The site on this bacterial KTSC domain-containing protein asks a binder to handle several kinds of chemistry at once. An exposed strand offers backbone hydrogen bonds, while aromatic and aliphatic side chains lie among acids and arginines. Covering the greasy parts means finding suitable company for the charges beside them.

The target sequence: MTTRLQFDELMISQEERYSLGIERTTGKHYLSVEMTQDYVEFEEFYEISEEEFASMLDDPEAGQAFARRCRAGGEDSRLFRRPETGGE

The starting binder, a 120-residue nanobody: ELQLVESGGGLVQAGGSLTVSCAASGDSLDDVPTGWSRQAPGKERELVAEIIDPSYTKYADTVKGRFTISRDNAKNTLYLQMNSLKPEDTAMYYCAAIVLVGPRDVEIHWGQGTQVTVSG

Predicted complex (target, then binder):
């Protein structure tokens, strides 16, 4: 089985290495974080609400704080690896 | 296309141990985020453990200290060692791999799952 996700990037914070956008398949908003551990680099995508998305656009410190929690493992329940509900 | 096949599930007594495996074919798992999720009847599927070789592992709080994820890239196989099993660990266990298919365009590949049942 496969789940296809397409992340449409709408805002980039180069200094804090995170981005905000909308995932096209689900219509859900996200914050993505560039993760760097030792020599391994990858990007993780976290589901956020529309309200959280708007807040982070208005207040960069909110986005920074959320990205910091993501890097610390505090928001893993929001990772887009949560699959569809039953055969849909 | 990447195919994932889980094996090793079964019935085990509380306090026991079990290893589940996920064999990948069709593409390499090297540097690919992979992991295990589980789904109990009537519940949402939840992340159990994730590994990105060689320096990155994550675990759900409910399994920390009891479960160990590992990956043998030469065998293209992902493992989950489950110790001190509890009845609440009863679930269908799915392996997953996140594969880039374009800029910010990913496919999450799921296996069919392997049932783990903990009695007692």
């Amino acid at each position: 089985m496969t789940t296809r996700l397409q992340f449409d990037e709408l805002m980039i914070s180069q200094e804090e290495r995170y981005s905000l956008g909308i995932e096209r398949t689900t219509g859900k908003h996200y914050l993505s974080v560039e993760m760097t551990q030792d020599y391994v680099e990858f990007e993780e995508f976290y589901e956020i609400s529309e309200e959280e998305f708007a807040s982070m656009l208005d207040d960069p410190e909110a986005g920074q704080a959320f990205a910091r929690r993501c890097r610390a493992g505090g928001e893993d329940s929001r990772l887009f690896r949560r699959p569809e509900t039953g055969g849909e | 296309e990447l195919q994932l096949v889980e094996s090793g599930g079964g019935l085990v007594q509380a306090g026991g141990s079990l290893t589940v495996s996920c064999a990948a074919s069709g593409d390499s798992l090297d540097d690919v985020p992979t992991g295990w999720s589980r789904q109990a009847p009537g519940k949402e599927r939840e992340l159990v453990a994730e590994i990105i070789d060689p320096s990155y592992t994550k675990y759900a709080d409910t399994v920390k200290g009891r479960f160990t994820i590992s990956r043998d890239n030469a065998k293209n196989t992902l493992y989950l060692q489950m110790n001190s099993l509890k009845p609440e660990d009863t679930a269908m266990y799915y392996c997953a791999a996140i594969v880039l298919v374009g800029p910010r365009d990913v496919e999450i590949h799921w296996g069919q799952g392997t049932q783990v049942t903990v009695s007692g």

Every structure and binding outcome here was computed, and nothing was measured. Residues are numbered sequentially along each chain, not by an antibody scheme.

In the starting model, the nanobody's CDR3 loop ran along the target's first strand, pairing backbone to backbone, while CDR2 met the surface around target F42. Each trial mutated the best design so far, called the reference, and its mutations were kept only if predicted binding improved.

## Trial 1: V106F

Binder V106, in CDR3, shared a backbone hydrogen bond with target L5 and rested against that residue. With phenylalanine there, the design was predicted to bind better and became the reference.

F106 kept the backbone bond but now packed against target F7 and F45, while binder V101 lost touch with target R4. The larger side chain probably helped by reaching an aromatic patch that valine was too short to cover.

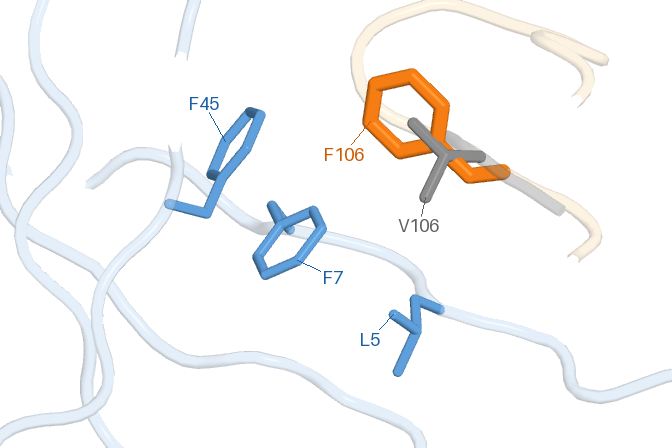
V106F beside target L5, F7 and F45, with the old side chain in gray, the new one in orange and target residues in blue. Only one of the repeated predictions is pictured each time, with dashes for its possible hydrogen bonds; the description keeps to bonds found in a majority of the models.

## Trial 2: S28T/D53T/E107D

Binder S28 had no lasting contact with the target, D53 touched target V40, and E107 lay against target T2. The variant was predicted to bind far worse. It could not be placed reliably on the target, so there were no new contacts to show which mutation was responsible.

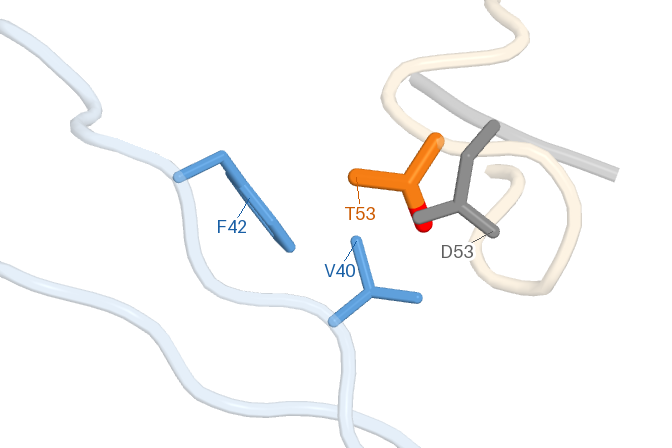
D53T near target V40 and F42, with the variant overlaid on the reference pose.

## Trial 3: D53V/R104W/I108Y

Alongside D53, the neighbor of target V40, this trial changed two strand-pairing residues. Binder R104 bonded to the backbone of target F7, packed against F7 and F45, and formed salt bridges with E9 and E43. Binder I108 bonded to the backbone of target T3 and leaned on L5.

Predicted binding was far worse, and no dependable complex emerged. Tryptophan cannot replace the salt bridges, and tyrosine may have been too bulky at 108, but neither effect was isolated.

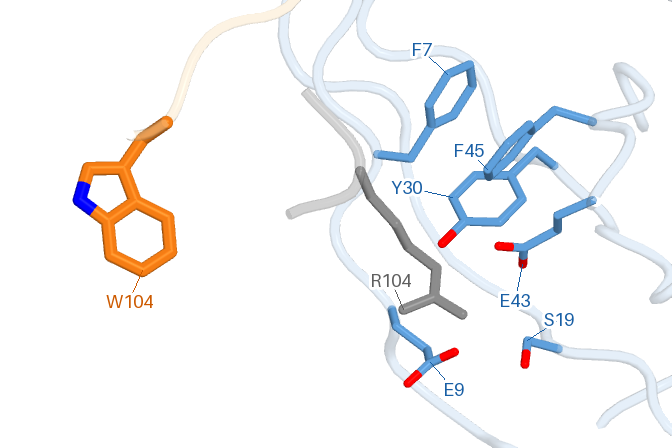
R104W overlaid on the reference pose, among target F7, E9, E43 and F45.

## Trial 4: I52L/R104K/F106L

Binder I52 touched target F42, R104 bridged target E9 and E43, and F106 covered target F7 and F45. This combination was predicted to bind about as well as the reference and was not kept.

Each replacement took over its predecessor's contacts. In this company leucine reached both target rings, suggesting that position 106 needed hydrophobic reach more than aromaticity.

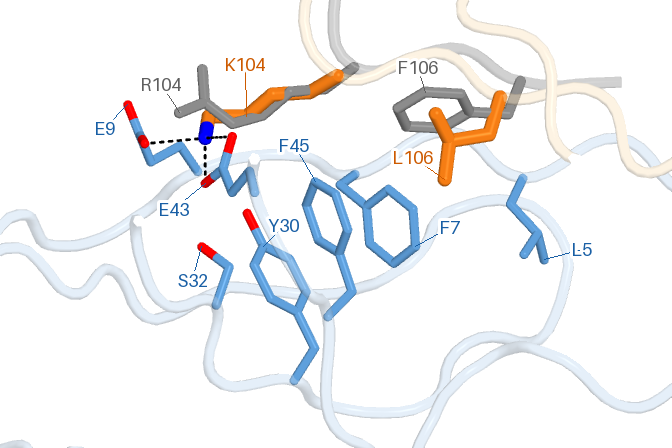
R104K and F106L with target L5, F7, E9, E43 and F45.

## Trial 5: D105I

Binder D105 formed a salt bridge with target R4 and touched Q6. Swapping it for isoleucine left predicted binding essentially unchanged, so aspartate stayed.

I105 packed against both target residues, and binder R104 gained hydrogen bonds to target Y30 and the F7 backbone. Either the salt bridge was worth little, as is common for exposed ion pairs, or the new contacts made up for it.

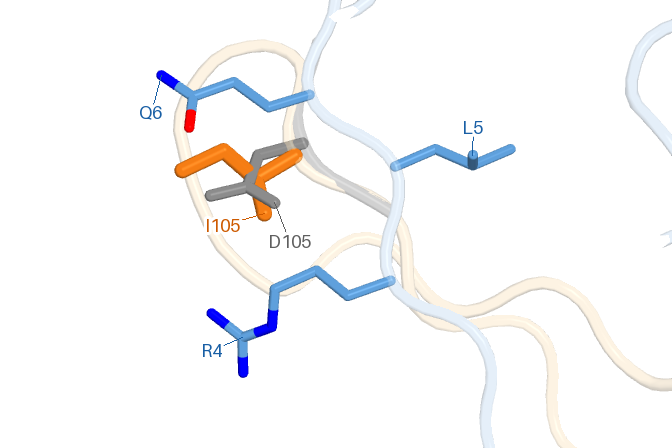
D105I beside target R4, L5 and Q6.

## Trial 6: S55R/F106L/I108R

Binder S55 only grazed target Q37, D38 and V40, whereas F106 sat on target F7 and F45 and I108 on target L5. The mutant was predicted to bind far worse, and its position on the target was uncertain.

F106L had been tolerated in trial 4, which casts suspicion on the arginines. A long, charged side chain would be a poor partner for target L5, though S55R could also have contributed.

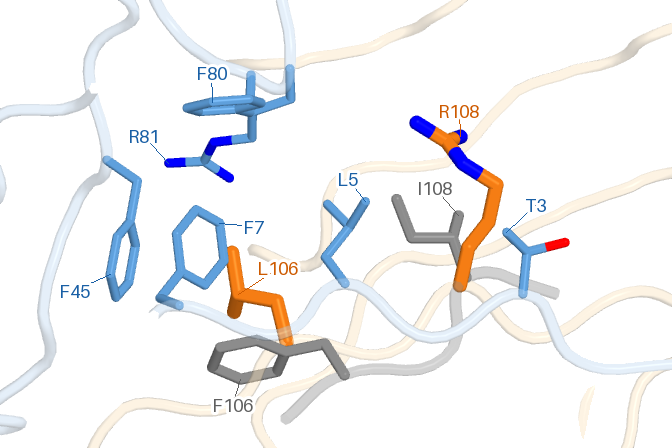
F106L and I108R with target T3, L5, F7, F45 and R81.

## Trial 7: R104K

Binder R104, the partner of target E9 and E43, now became lysine on its own. The prediction was for much the same binding, and the reference kept its arginine.

Lysine preserved both salt bridges, the backbone bond and the packing on target F7 and F45. A positive charge on a long aliphatic stem appeared to be enough.

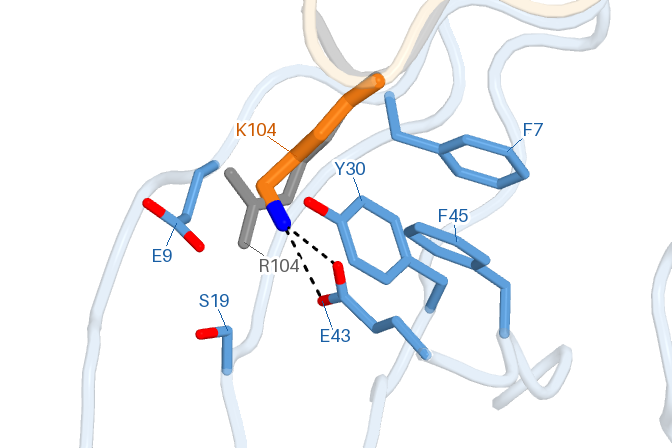
R104K among target F7, E9, E43 and F45.

## Trial 8: E107D

Binder E107 rested against target T2, and aspartate shortened it by one methylene without altering its charge. The result was predicted to bind far worse, with no trustworthy placement on the target.

This mutation alone could therefore account for trial 2. The modest T2 contact does not explain so large a loss. One possibility is that aspartate, which favors strand conformations less than glutamate does, unsettled the paired stretch of CDR3.

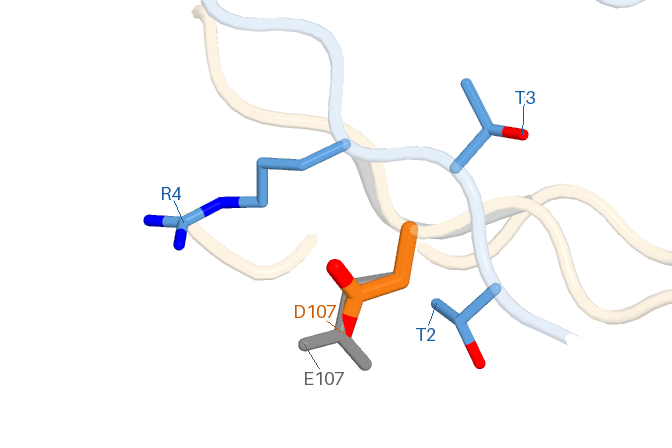
E107D overlaid on the reference pose, next to target T2, T3 and R4.

## Trial 9: I52M/R104M/I108S

In the reference, binder I52 met target F42, R104 paired with target E9 and E43, and I108 covered target L5. Predicted binding fell sharply, and the model settled on no convincing arrangement. Losing the charge at 104 and losing hydrophobic bulk at 108 are both plausible causes, inseparable here from I52M.

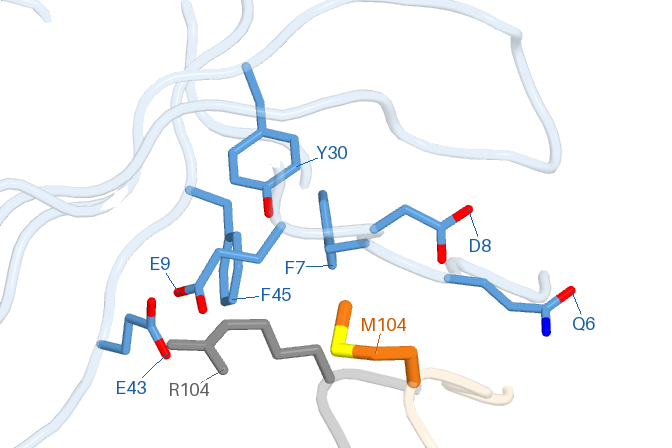
R104M overlaid on the reference pose, near target F7, E9, E43 and F45.

## Trial 10: I52R/D53T/K58R

All of these mutations lay in CDR2, where I52 touched target F42, D53 touched target V40, and K58 formed a salt bridge with target D76. The design was predicted to bind far better and became the reference, carrying V106F with it.

R52 still lay against target F42 and added a salt bridge to target E44. R58 bridged both target E44 and D76 while touching L79, and binder T53 and S55 hydrogen-bonded to target D38. In the framework, the binder's own E44 gained a salt bridge with target R82, and W110 met target R81, which binder E50 no longer packed against.

Better charge matching is the likely explanation: the loop shed an acid near target D38 and brought two arginines to target E44. That apparently outweighed their closeness to the positive target R81, although no single mutation can take the credit.

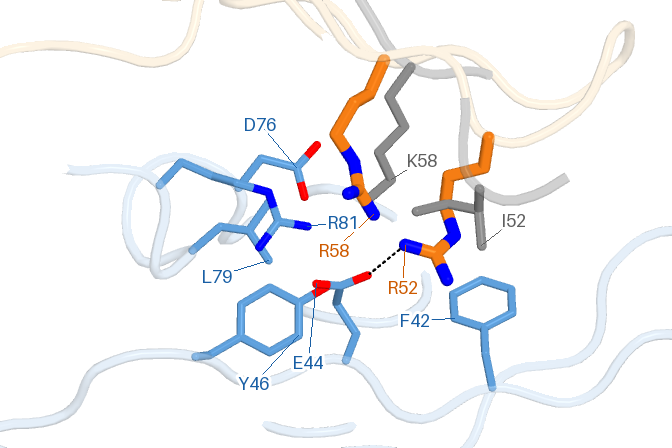
K58R and I52R with target F42, E44, D76, L79 and R81.

## Trial 11: F106L/E107H/I108Q

These consecutive CDR3 residues touched target F7 and F45, T2, and L5, respectively. Against the new reference, the variant was predicted to bind far worse and had no reliable bound structure. Since leucine had been acceptable at 106 before, the changes at 107 and 108 were the likelier causes.

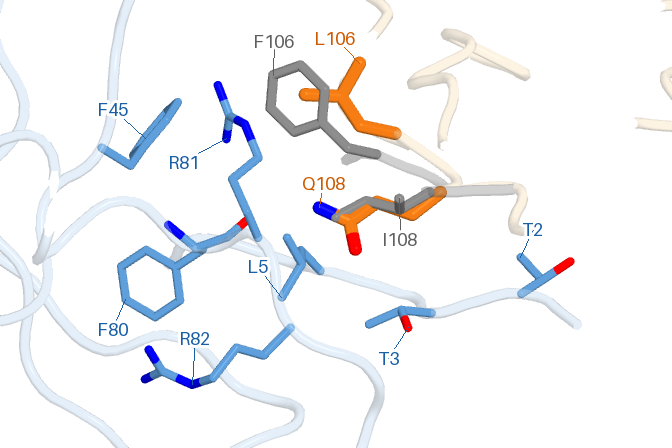
I108Q and F106L overlaid on the reference pose, with target T2, T3, L5 and F45.

## Trial 12: D105G

Glycine removed the side chain with which binder D105 engaged target R4 and Q6. Binding was predicted to be far worse.

G105 only brushed target L5, Q6 and F7, and the nanobody shifted, losing contacts that included binder R104 on target F45 and the binder E44 salt bridge to target R82. Isoleucine had been tolerated here in the earlier reference, so lost charge seems an insufficient explanation. More likely, glycine's flexibility and lack of packing loosened the strand.

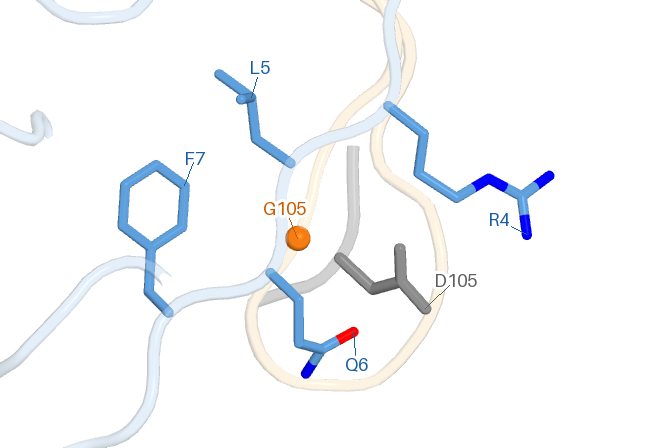
D105G beside target R4, L5, Q6 and F7.

## Trial 13: T53S/R104G/I108L

Binder T53 hydrogen-bonded to target D38, R104 held target E9 and E43, and I108 lay on target L5. This design was predicted to bind far worse.

S53 made no persistent contact, G104 retained only its backbone bond, and L108 packed against target R81 and R82 instead of L5. New contacts elsewhere in CDR3 did not compensate. The backbone bonds at 104 and 108 survived, suggesting that strand pairing needed side-chain support.

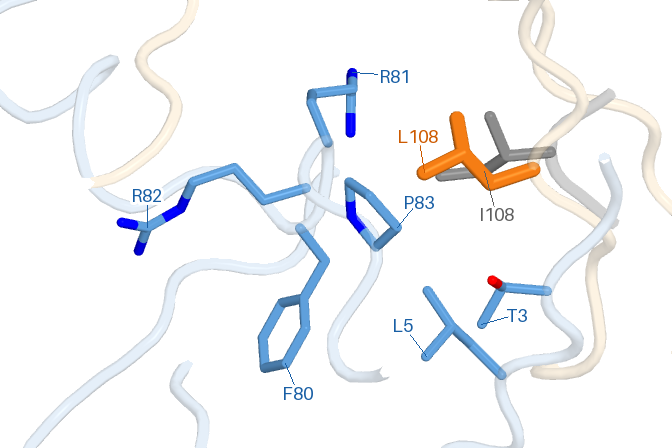
I108L among target T3, L5, R81 and R82.

## Trial 14: T53N

Asparagine replaced binder T53, a hydrogen-bond partner of target D38. Predicted binding hardly moved, and threonine was retained.

N53 made only glancing contact with D38. That hydrogen bond was thus probably not the main source of the gain in trial 10, though removing the original negative charge may still have mattered.

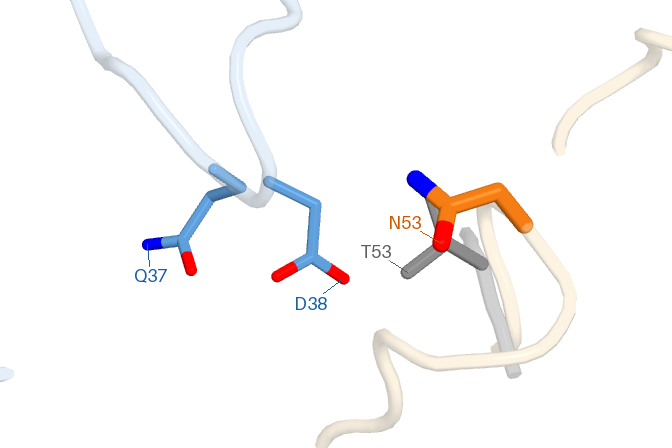
T53N next to target Q37 and D38.

## Trial 15: I98Q/R104Y/I108E

Binder I98 leaned on target R81, R104 bridged target E9 and E43, and I108 contacted target L5. Together the mutations were predicted to make binding far worse, leaving no well-defined complex. Two hydrophobic side chains had turned polar and a positive charge had gone, and any of these changes could have hurt.

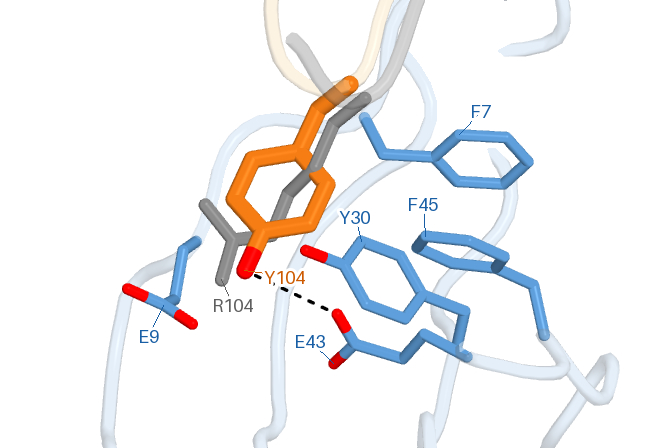
R104Y with target F7, E9, Y30, E43 and F45.

## Trial 16: I108T

Binder I108, which packed against target L5, was changed alone to threonine, also beta-branched but smaller and polar. The variant was predicted to bind far worse.

T108 kept its backbone bond to target T3 but left L5 for P83. The nanobody moved, and its framework residues E44 and R45 lost their contacts with target R82 and P83. Isoleucine's hydrophobic fit against L5 seems to have anchored the pose, which may partly explain the losses in earlier combinations that altered it.

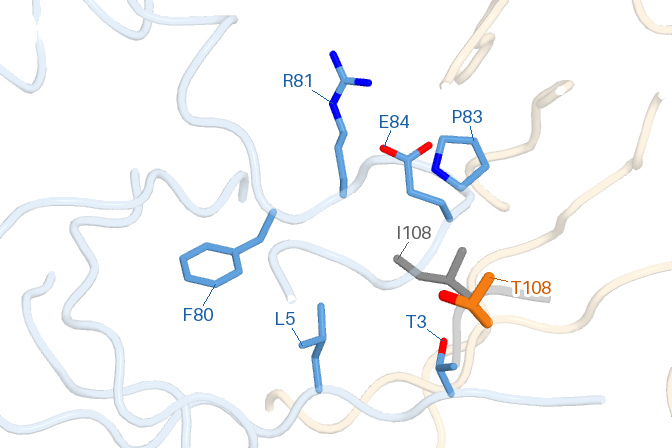
I108T among target T3, L5, R81 and P83.

## Trial 17: F106Y

Tyrosine added a hydroxyl to binder F106, whose ring rested on target F7 and F45. It was predicted to bind about equally well, so phenylalanine remained. Y106 kept the same packing and the backbone bond to target L5, and the hydroxyl appeared to bring neither benefit nor cost.

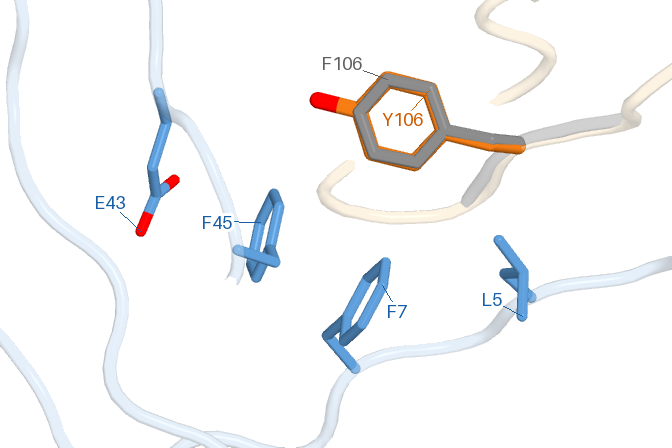
F106Y beside target L5, F7, E43 and F45.

## What the target wants

The best design came from trial 10. It carried I52R/D53T/K58R/V106F and was predicted to bind far better than the start, with a confidently modelled interface.

Its sequence: ELQLVESGGGLVQAGGSLTVSCAASGDSLDDVPTGWSRQAPGKERELVAEIRTPSYTRYADTVKGRFTISRDNAKNTLYLQMNSLKPEDTAMYYCAAIVLVGPRDFEIHWGQGTQVTVSG

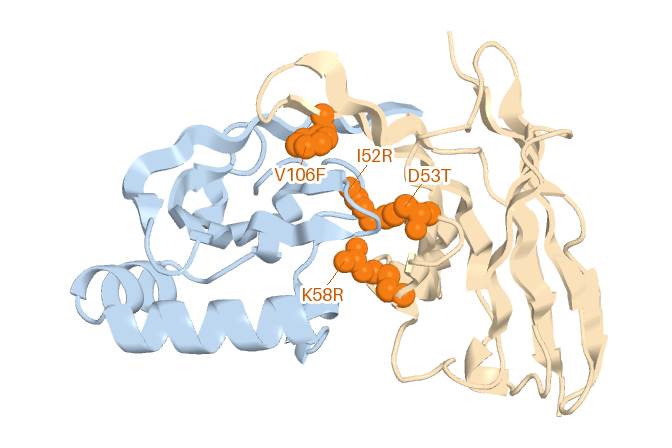
The final complex, with the target in pale blue, the binder in pale orange and the side chains changed by I52R/D53T/K58R/V106F as orange spheres.

The predictions favor a binder that pairs its backbone with the target's first strand through positions 104, 106, 108 and 110, backed by well-matched side chains. Arginine or lysine suited 104, facing target E9 and E43. Position 106 favored enough hydrophobic reach to cover target F7 and F45, supplied by phenylalanine, tyrosine or, in one combination, leucine. Isoleucine was best left at 108, and glutamate at 107.

In CDR2, the predictions favor arginines at 52 and 58 facing target E44 and D76, together with a neutral polar residue at 53. They argue against glycine at 105, aspartate at 107 and threonine at 108. Removing the positive charge at 104 also looks risky, although that was only tried alongside changes at 108.